User: The target is the ribosomal processing cysteine protease Prp from Bacilli.

Target sequence: MIQVTVFQSDNQVTAFKLTGHAESGPYGYDLVCAGVSAVTFGAVNAIMKLCETDLDIDQGADGGYLAVKLPTNISSEKLEKIQWLVKGMIVSLETIEESYGEHIELKFS

Starting minibinder: MSKLSKEELKELVKVELEGAKKVAKEILEEAKKNGEPTDEDYKELLEIIELVEKANEYIFEKLS

Folding the sequences together gives this model.
């Protein structure tokens, strides 16, 4: 199971973390993990490109761990764009969870 | 209390979706180098991406 933890403060996302494996694919290739990775890295890449910012990314050696901290010392315009992109990522992950809920779970802290 | 126009919001969502598709394609291309995926695996990943697209189109319509 993939566990997605979304960290929030004052109704804004401050960080998110993904751990584990979906266990949905044959022979160690996991298609739910691939879809989740595509959504997640698509969002990370969009944030860095459109907001012209680097993110604090901690990625585990074996691909079963990803933690991203969002910047706190940026313009209010960039912060709003980041929040929309991250919320779009969350909607996409929730969509996958609705169809593959045995393989992924979202938790909000 | 968004300061972004509806058109700016639509562009953010569009870039994010195209980014997700690009990463999915890269994952599939890497898997093919290792003798994976099968035709069934490929169809399943496409179904996951289609679910994501449908959900984002729904939100996109609500924003417009």
């Amino acid at each position: 199971m993939i566990q997605v933890t979304v960290f929030q403060s004052d109704n804004q996302v401050t960080a998110f973390k993904l751990t584990g494996h979906a266990e949905s694919g044959p022979y160690g290739y996991d298609l739910v993990c691939a879809g989740v990775s595509a959504v997640t890295f698509g969002a990370v890449n969009a944030i860095m490109k459109l907001c012209e910012t680097d993110l604090d990314i901690d990625q585990g050696a074996d691909g079963g761990y990803l933690a991203v901290k969002l910047p706190t010392n940026i313009s209010s315009e960039k912060l709003e764009k980041i929040q929309w992109l991250v919320k779009g990522m969350i909607v996409s992950l929730e969509t996958i969870e609705e169809s593959y809920g045995e393989h992924i779970e979202l938790k909000f802290s | 209390m968004s300061k972004l126009s509806k058109e700016e919001l639509k562009e953010l969502v569009k870039v994010e979706l195209e980014g997700a598709k690009k990463v999915a394609k890269e994952i599939l291309e890497e898997a093919k180098k290792n003798g994976e995926p099968t035709d069934e695996d490929y169809k399943e990943l496409l179904e996951i991406i289609e679910l994501v697209e449908k959900a984002n189109e729904y939100i996109f319509e609500k924003l417009s």

Expert: Every structure and outcome here is a computed prediction about the interface, and none is a laboratory measurement.

User: The binder's L9 rests against target W84. What does L9I do?

Expert: This variant ranks better and becomes the running best. I9 still meets W84, while binder E16 gains target A46 and binder S2 and K3 lose their hydrogen bonds to target E80. Isoleucine's branching may suit the tryptophan ring better.

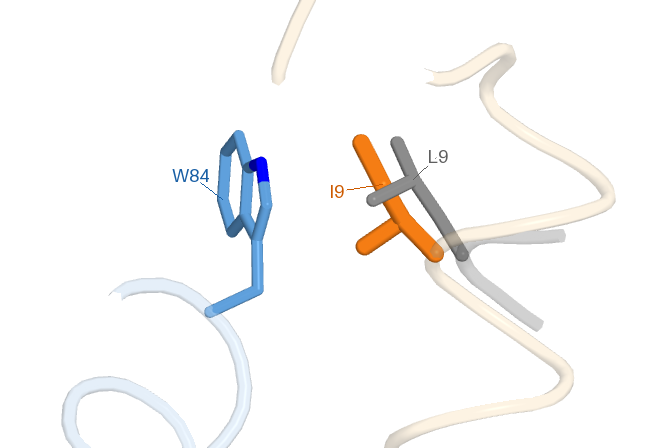
L9I beside target W84, with the old side chain in gray, the new one in orange and the target in blue. These views use one predicted model apiece and draw its polar contacts as dashes; the text goes by what most predictions agree on, which may be fewer bonds.

User: What about L12M? That leucine touches target L50, K81 and L85.

Expert: It is predicted to bind more tightly, so the edit stays. M12 keeps L50 and K81 but leaves L85, and binder F60 gains target K87. Flexible methionine may let the helices settle differently.

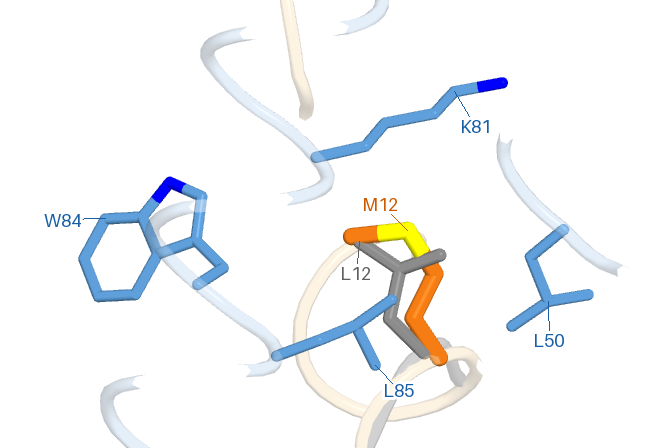
L12M among target L50, K81, W84 and L85.

User: Suppose I9D and L45V come together, changing residues that contact target W84 and A34, respectively.

Expert: The pair ranks far worse and is dropped. The binder cannot be placed reliably, so its contacts are unknown. A charge beside W84 is a plausible cause, but neither edit is isolated.

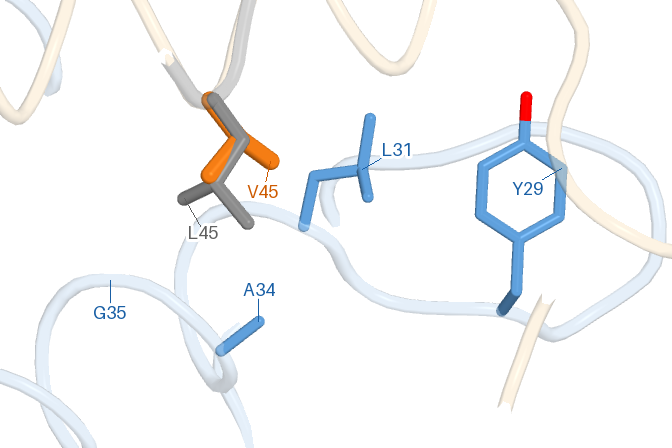
L45V near target Y29, L31, A34 and G35.

User: Binder G19 grazes target G42, while binder E44 touches target L31 and hydrogen-bonds to Y100. How do G19L and E44Q fare?

Expert: The ranking hardly moves, and neither is kept. L19 reaches target G42, N45 and A46, while Q44 retains L31 without the hydrogen bond. A gain and a loss may cancel, or both may matter little.

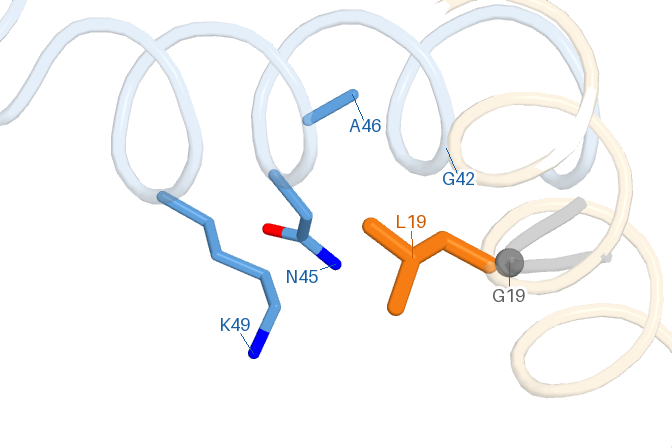
G19L with target G42, N45, A46 and K49.

User: And N56Q? The asparagine contacts target V91 and hydrogen-bonds to S92.

Expert: This one is predicted to bind more weakly, so N56 remains. Q56 only skims target G88 and S92, and binder F60 loses target W84, K87 and G88. The longer amide probably fits this close approach poorly.

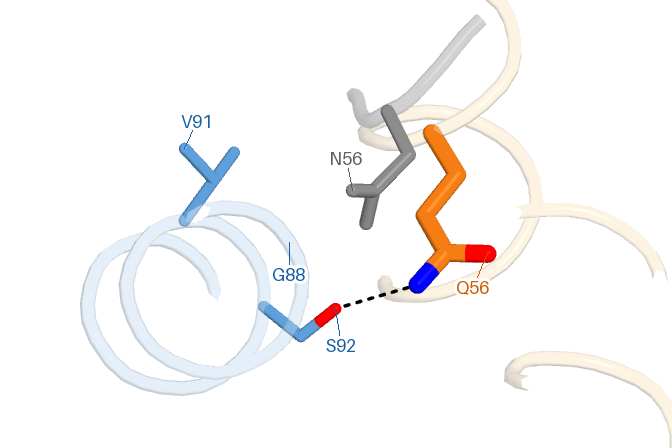
N56Q next to target G88, V91 and S92.

User: Binder I49 lies just within reach of target A38. What comes of I49M?

Expert: It ranks about level with the running best and is set aside. M49 makes fuller contact with A38, which apparently adds little alone.

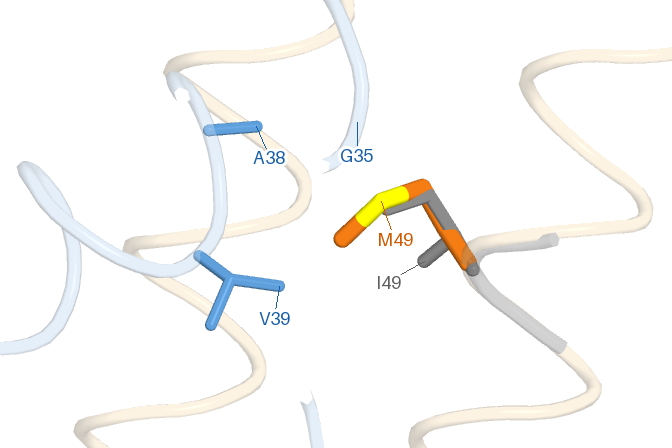
I49M alongside target G35, A38 and V39.

User: What if I9L returns leucine to the spot where isoleucine meets target W84?

Expert: That ranks far worse, and I9 stays. L9 still touches W84, and binder M12 gains target L85, but binder N56 loses target V91 and binder F60 loses target W84 and K87. Shape at position 9 seems to affect how the second helix sits.

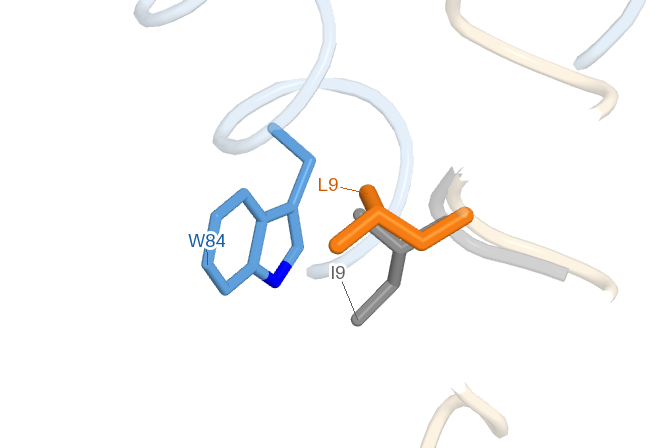
I9L at target W84.

User: How about V23I with I49M? The valine contacts target A38, which the isoleucine only brushes.

Expert: Together they rank better, and both enter the running best. I23 spans target A38 and F41, M49 meets A38, and binder L4 gains a backbone hydrogen bond to target E80. Since I49M alone changed little, the extra hydrophobic reach of I23 probably helps, by itself or with M49.

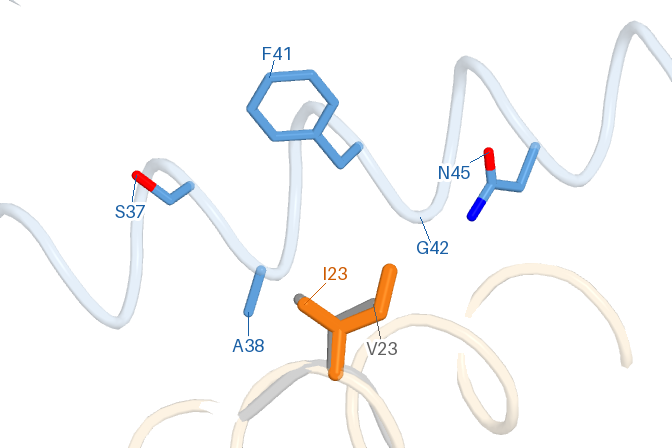
V23I near target S37, A38, F41, G42 and N45.

User: Binder A20 lightly touches target A38, V39 and G42, and binder L51 leans on target T95. What happens with A20S and L51M?

Expert: The variant is predicted to bind more tightly, and both edits carry forward. S20 hydrogen-bonds to the backbone of A38, while M51 extends across target T95 and S99. Either the small hydroxyl or the longer side chain could be responsible.

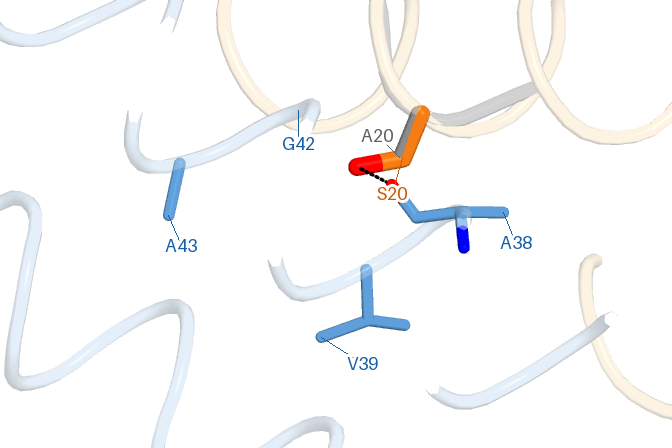
A20S facing target A38, V39, G42 and A43.

User: In the binder's second helix, V52 sits against target S92, T95 and I96. What does V52P give?

Expert: A far worse ranking, so valine is retained. P52 keeps only S92, and binder F60 loses target K87. Proline lacks the backbone NH that a helix uses for hydrogen bonding and likely distorts this one.

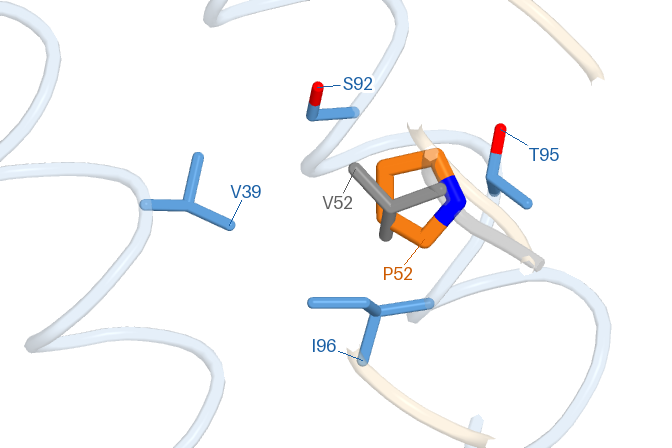
V52P among target V39, S92, T95 and I96.

User: And K3L, in the binder's opening loop, where lysine scarcely reaches target E80?

Expert: Predicted binding is about the same, and K3 stays. L3 contacts target S76 and E77. It and binder S2 form hydrogen bonds to E80 as binder L4 loses its own, suggesting an adaptable end with several comparable arrangements.

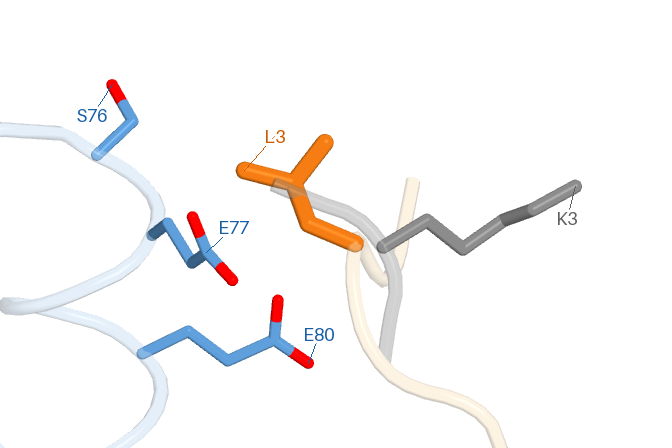
K3L by target S76, E77 and E80.

User: Binder F60 lies against target W84, K87 and G88. How does F60R compare?

Expert: It is predicted to bind much more weakly and is discarded. R60 finds no stable partner on the target, and binder L4 loses its hydrogen bond to target E80. A flexible, charged side chain probably cannot replace the flat hydrophobic ring.

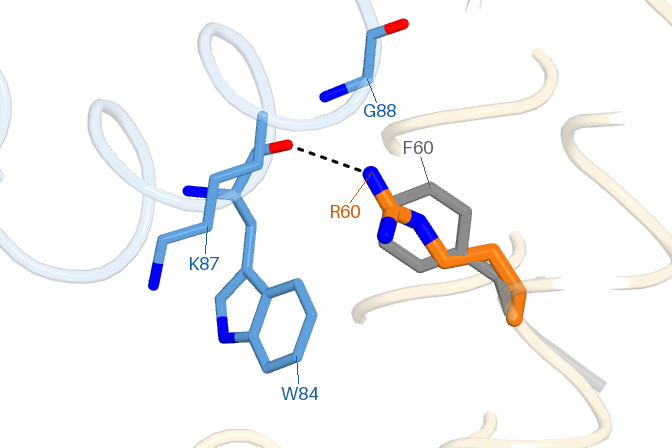
F60R with target W84, K87 and G88.

User: Between the binder's helices, P37 touches target Y29. What about P37A?

Expert: This variant ranks better and takes over as the running best. A37 keeps Y29 and binder L28 joins it there, although binder I27 loses target A34 and binder E44 loses its hydrogen bond to target Y100. A less rigid loop may fit around the tyrosine more easily.

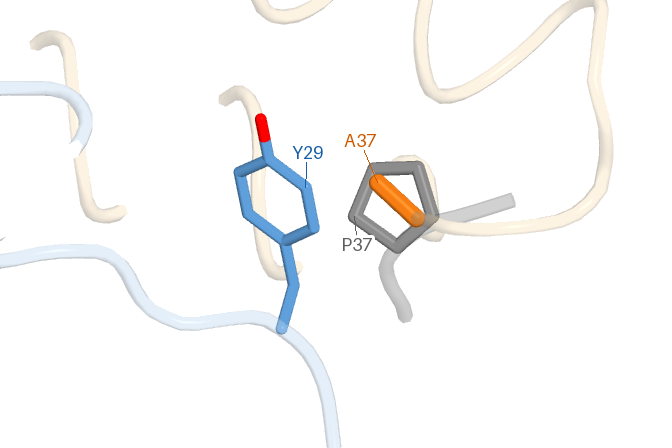
P37A beside target Y29.

User: Binder M12 contacts target L50 and K81. What is the effect of M12Y?

Expert: Tyrosine ranks worse, leaving M12 in place. Y12 touches the same residues, so the contacts do not explain the drop. Its rigid ring may be harder to accommodate.

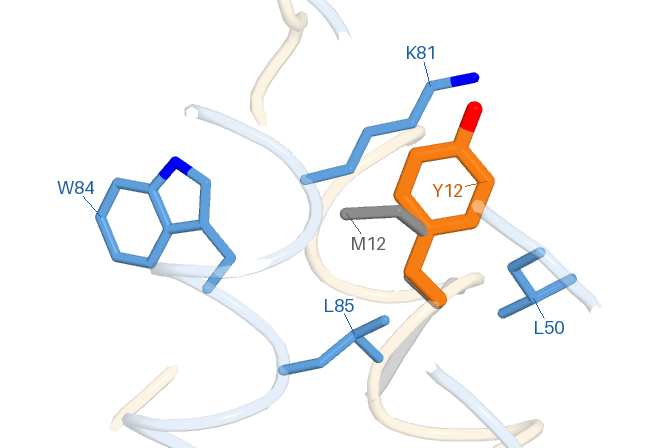
M12Y near target L50, K81, W84 and L85.

User: Consider E16W with I48V. The glutamate meets target A43, A46 and L85, and the isoleucine meets target I96 and Y100.

Expert: The combination ranks far worse, and neither edit is adopted. W16 hydrogen-bonds to the backbone of target V39 and touches G42, A43, A46, G88, M89 and S92. V48 keeps its partners, but binder M51 loses target T95 and S99, and binder D41 loses target Y29. The bulky ring may shift the binder, though I48V could share the blame.

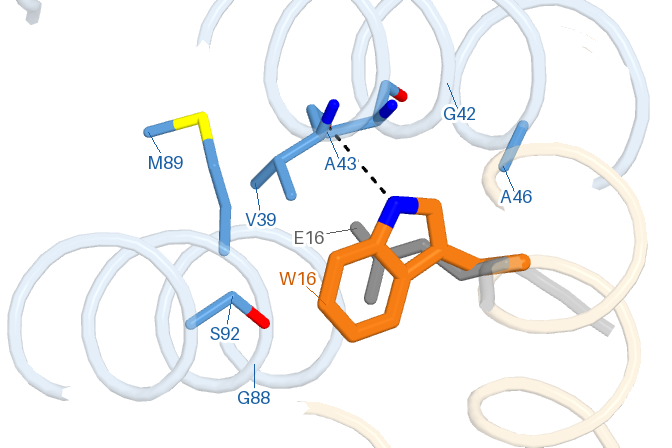
E16W among target V39, G42, A43, A46, G88, M89 and S92.

User: What does D41Q do, given that the aspartate rests on target Y29?

Expert: The design is predicted to bind more weakly, so D41 stays. Q41 contacts target L31 instead, and binder L28 and A37 also leave Y29. Contacts with target A34 and Y100 return, but apparently do not make up for the loss around the tyrosine.

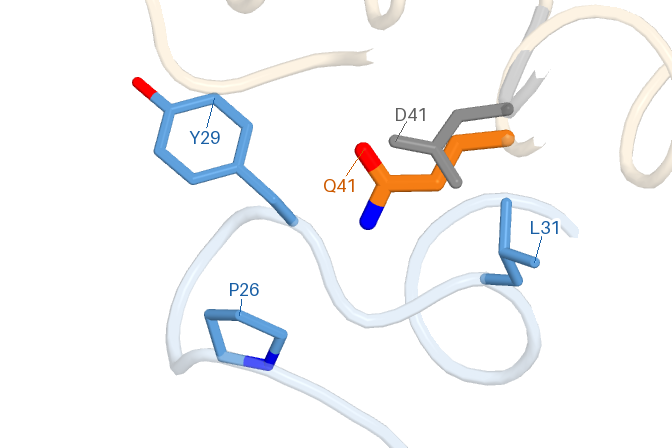
D41Q with target P26, Y29 and L31.

User: Near the binder's C-terminus, L63 touches target W84. How does L63D do?

Expert: It ranks worse and is not kept. D63 loses W84 and merely grazes target K87. A carboxylate is probably a poor substitute for leucine against that aromatic surface.

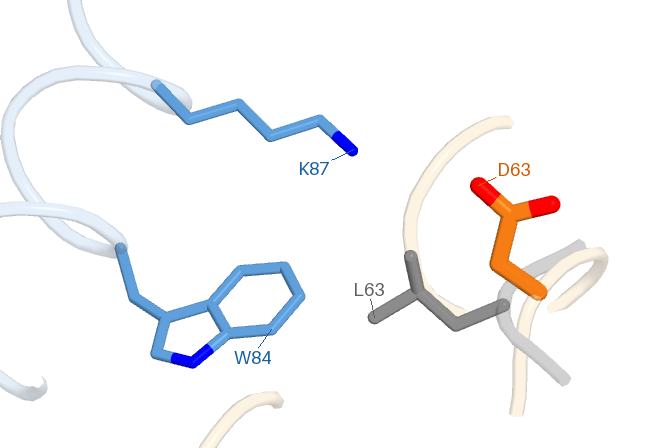
L63D next to target W84 and K87.

User: What happens when E16A shortens the residue contacting target A43, A46 and L85?

Expert: The ranking is essentially unchanged, and the running best keeps E16. A16 has only faint contact with those residues and target G42, suggesting that glutamate contributes little on balance.

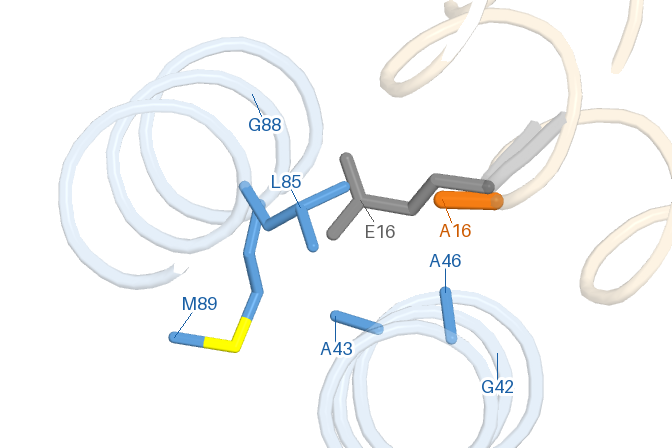
E16A facing target G42, A43, A46 and L85.

User: Binder A24 skims target A38, and binder V52 contacts target S92, T95 and I96. What about A24V plus V52I?

Expert: They rank worse, so both are left out. V24 meets A38 and I52 keeps the same partners, but binder M49 loses A38 and binder M51 loses target T95 and S99. Added bulk at either position may displace the methionines.

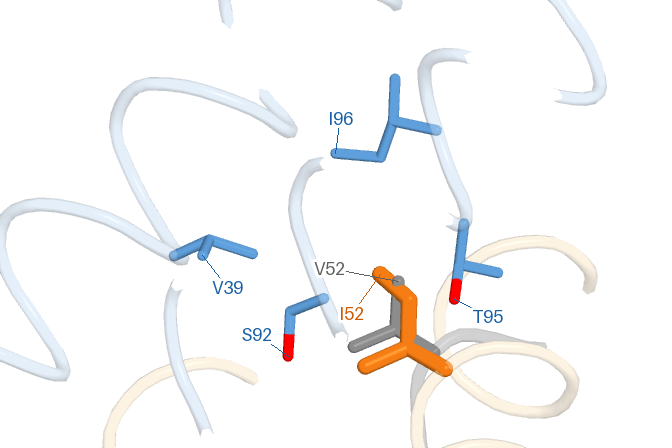
V52I alongside target V39, S92, T95 and I96.

User: Which design is best overall, and what does this target want from a binder?

Expert: The best combines L9I, L12M, A20S, V23I, P37A, I49M and L51M. It ranks far better than the start, and its interface is predicted with confidence.

Final sequence: MSKLSKEEIKEMVKVELEGSKKIAKEILEEAKKNGEATDEDYKELLEIMEMVEKANEYIFEKLS

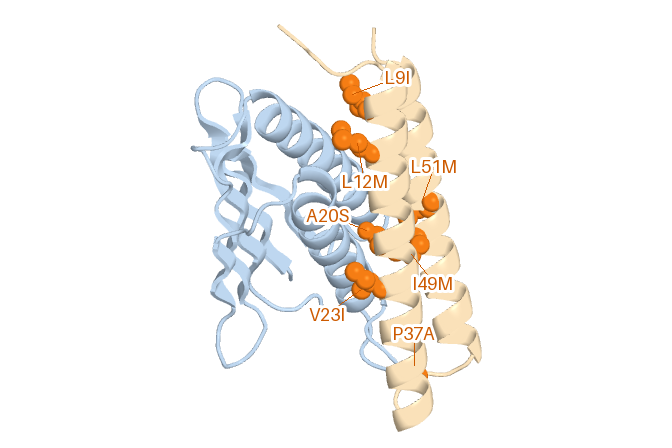
The final complex, with the target in pale blue, the binder in pale orange and side chains that differ from the start as orange spheres.

The predictions favor hydrophobic cover for target W84 from binder I9, F60 and L63, with flexible M12 beside target L50 and K81. Around target A38, they favor small, hydrogen-bonding S20 with hydrophobic I23 and M49. Along the target helix bearing S92 and T95, they favor compact V52, the short amide of N56 and long M51. Support for S20, I23, M49 and M51 comes from paired edits. Target Y29 appears best served by binder L28, A31, A37 and D41 gathered around its ring.

The predictions argue against charges in place of the hydrophobic residues at W84, leucine at binder position 9, tyrosine at 12, proline at 52 and glutamine at 41 or 56. Extra bulk at 16, 24 or 52 is suspect, though seen only in pairs. Added contacts alone do not ensure tighter predicted binding, especially when others are lost elsewhere.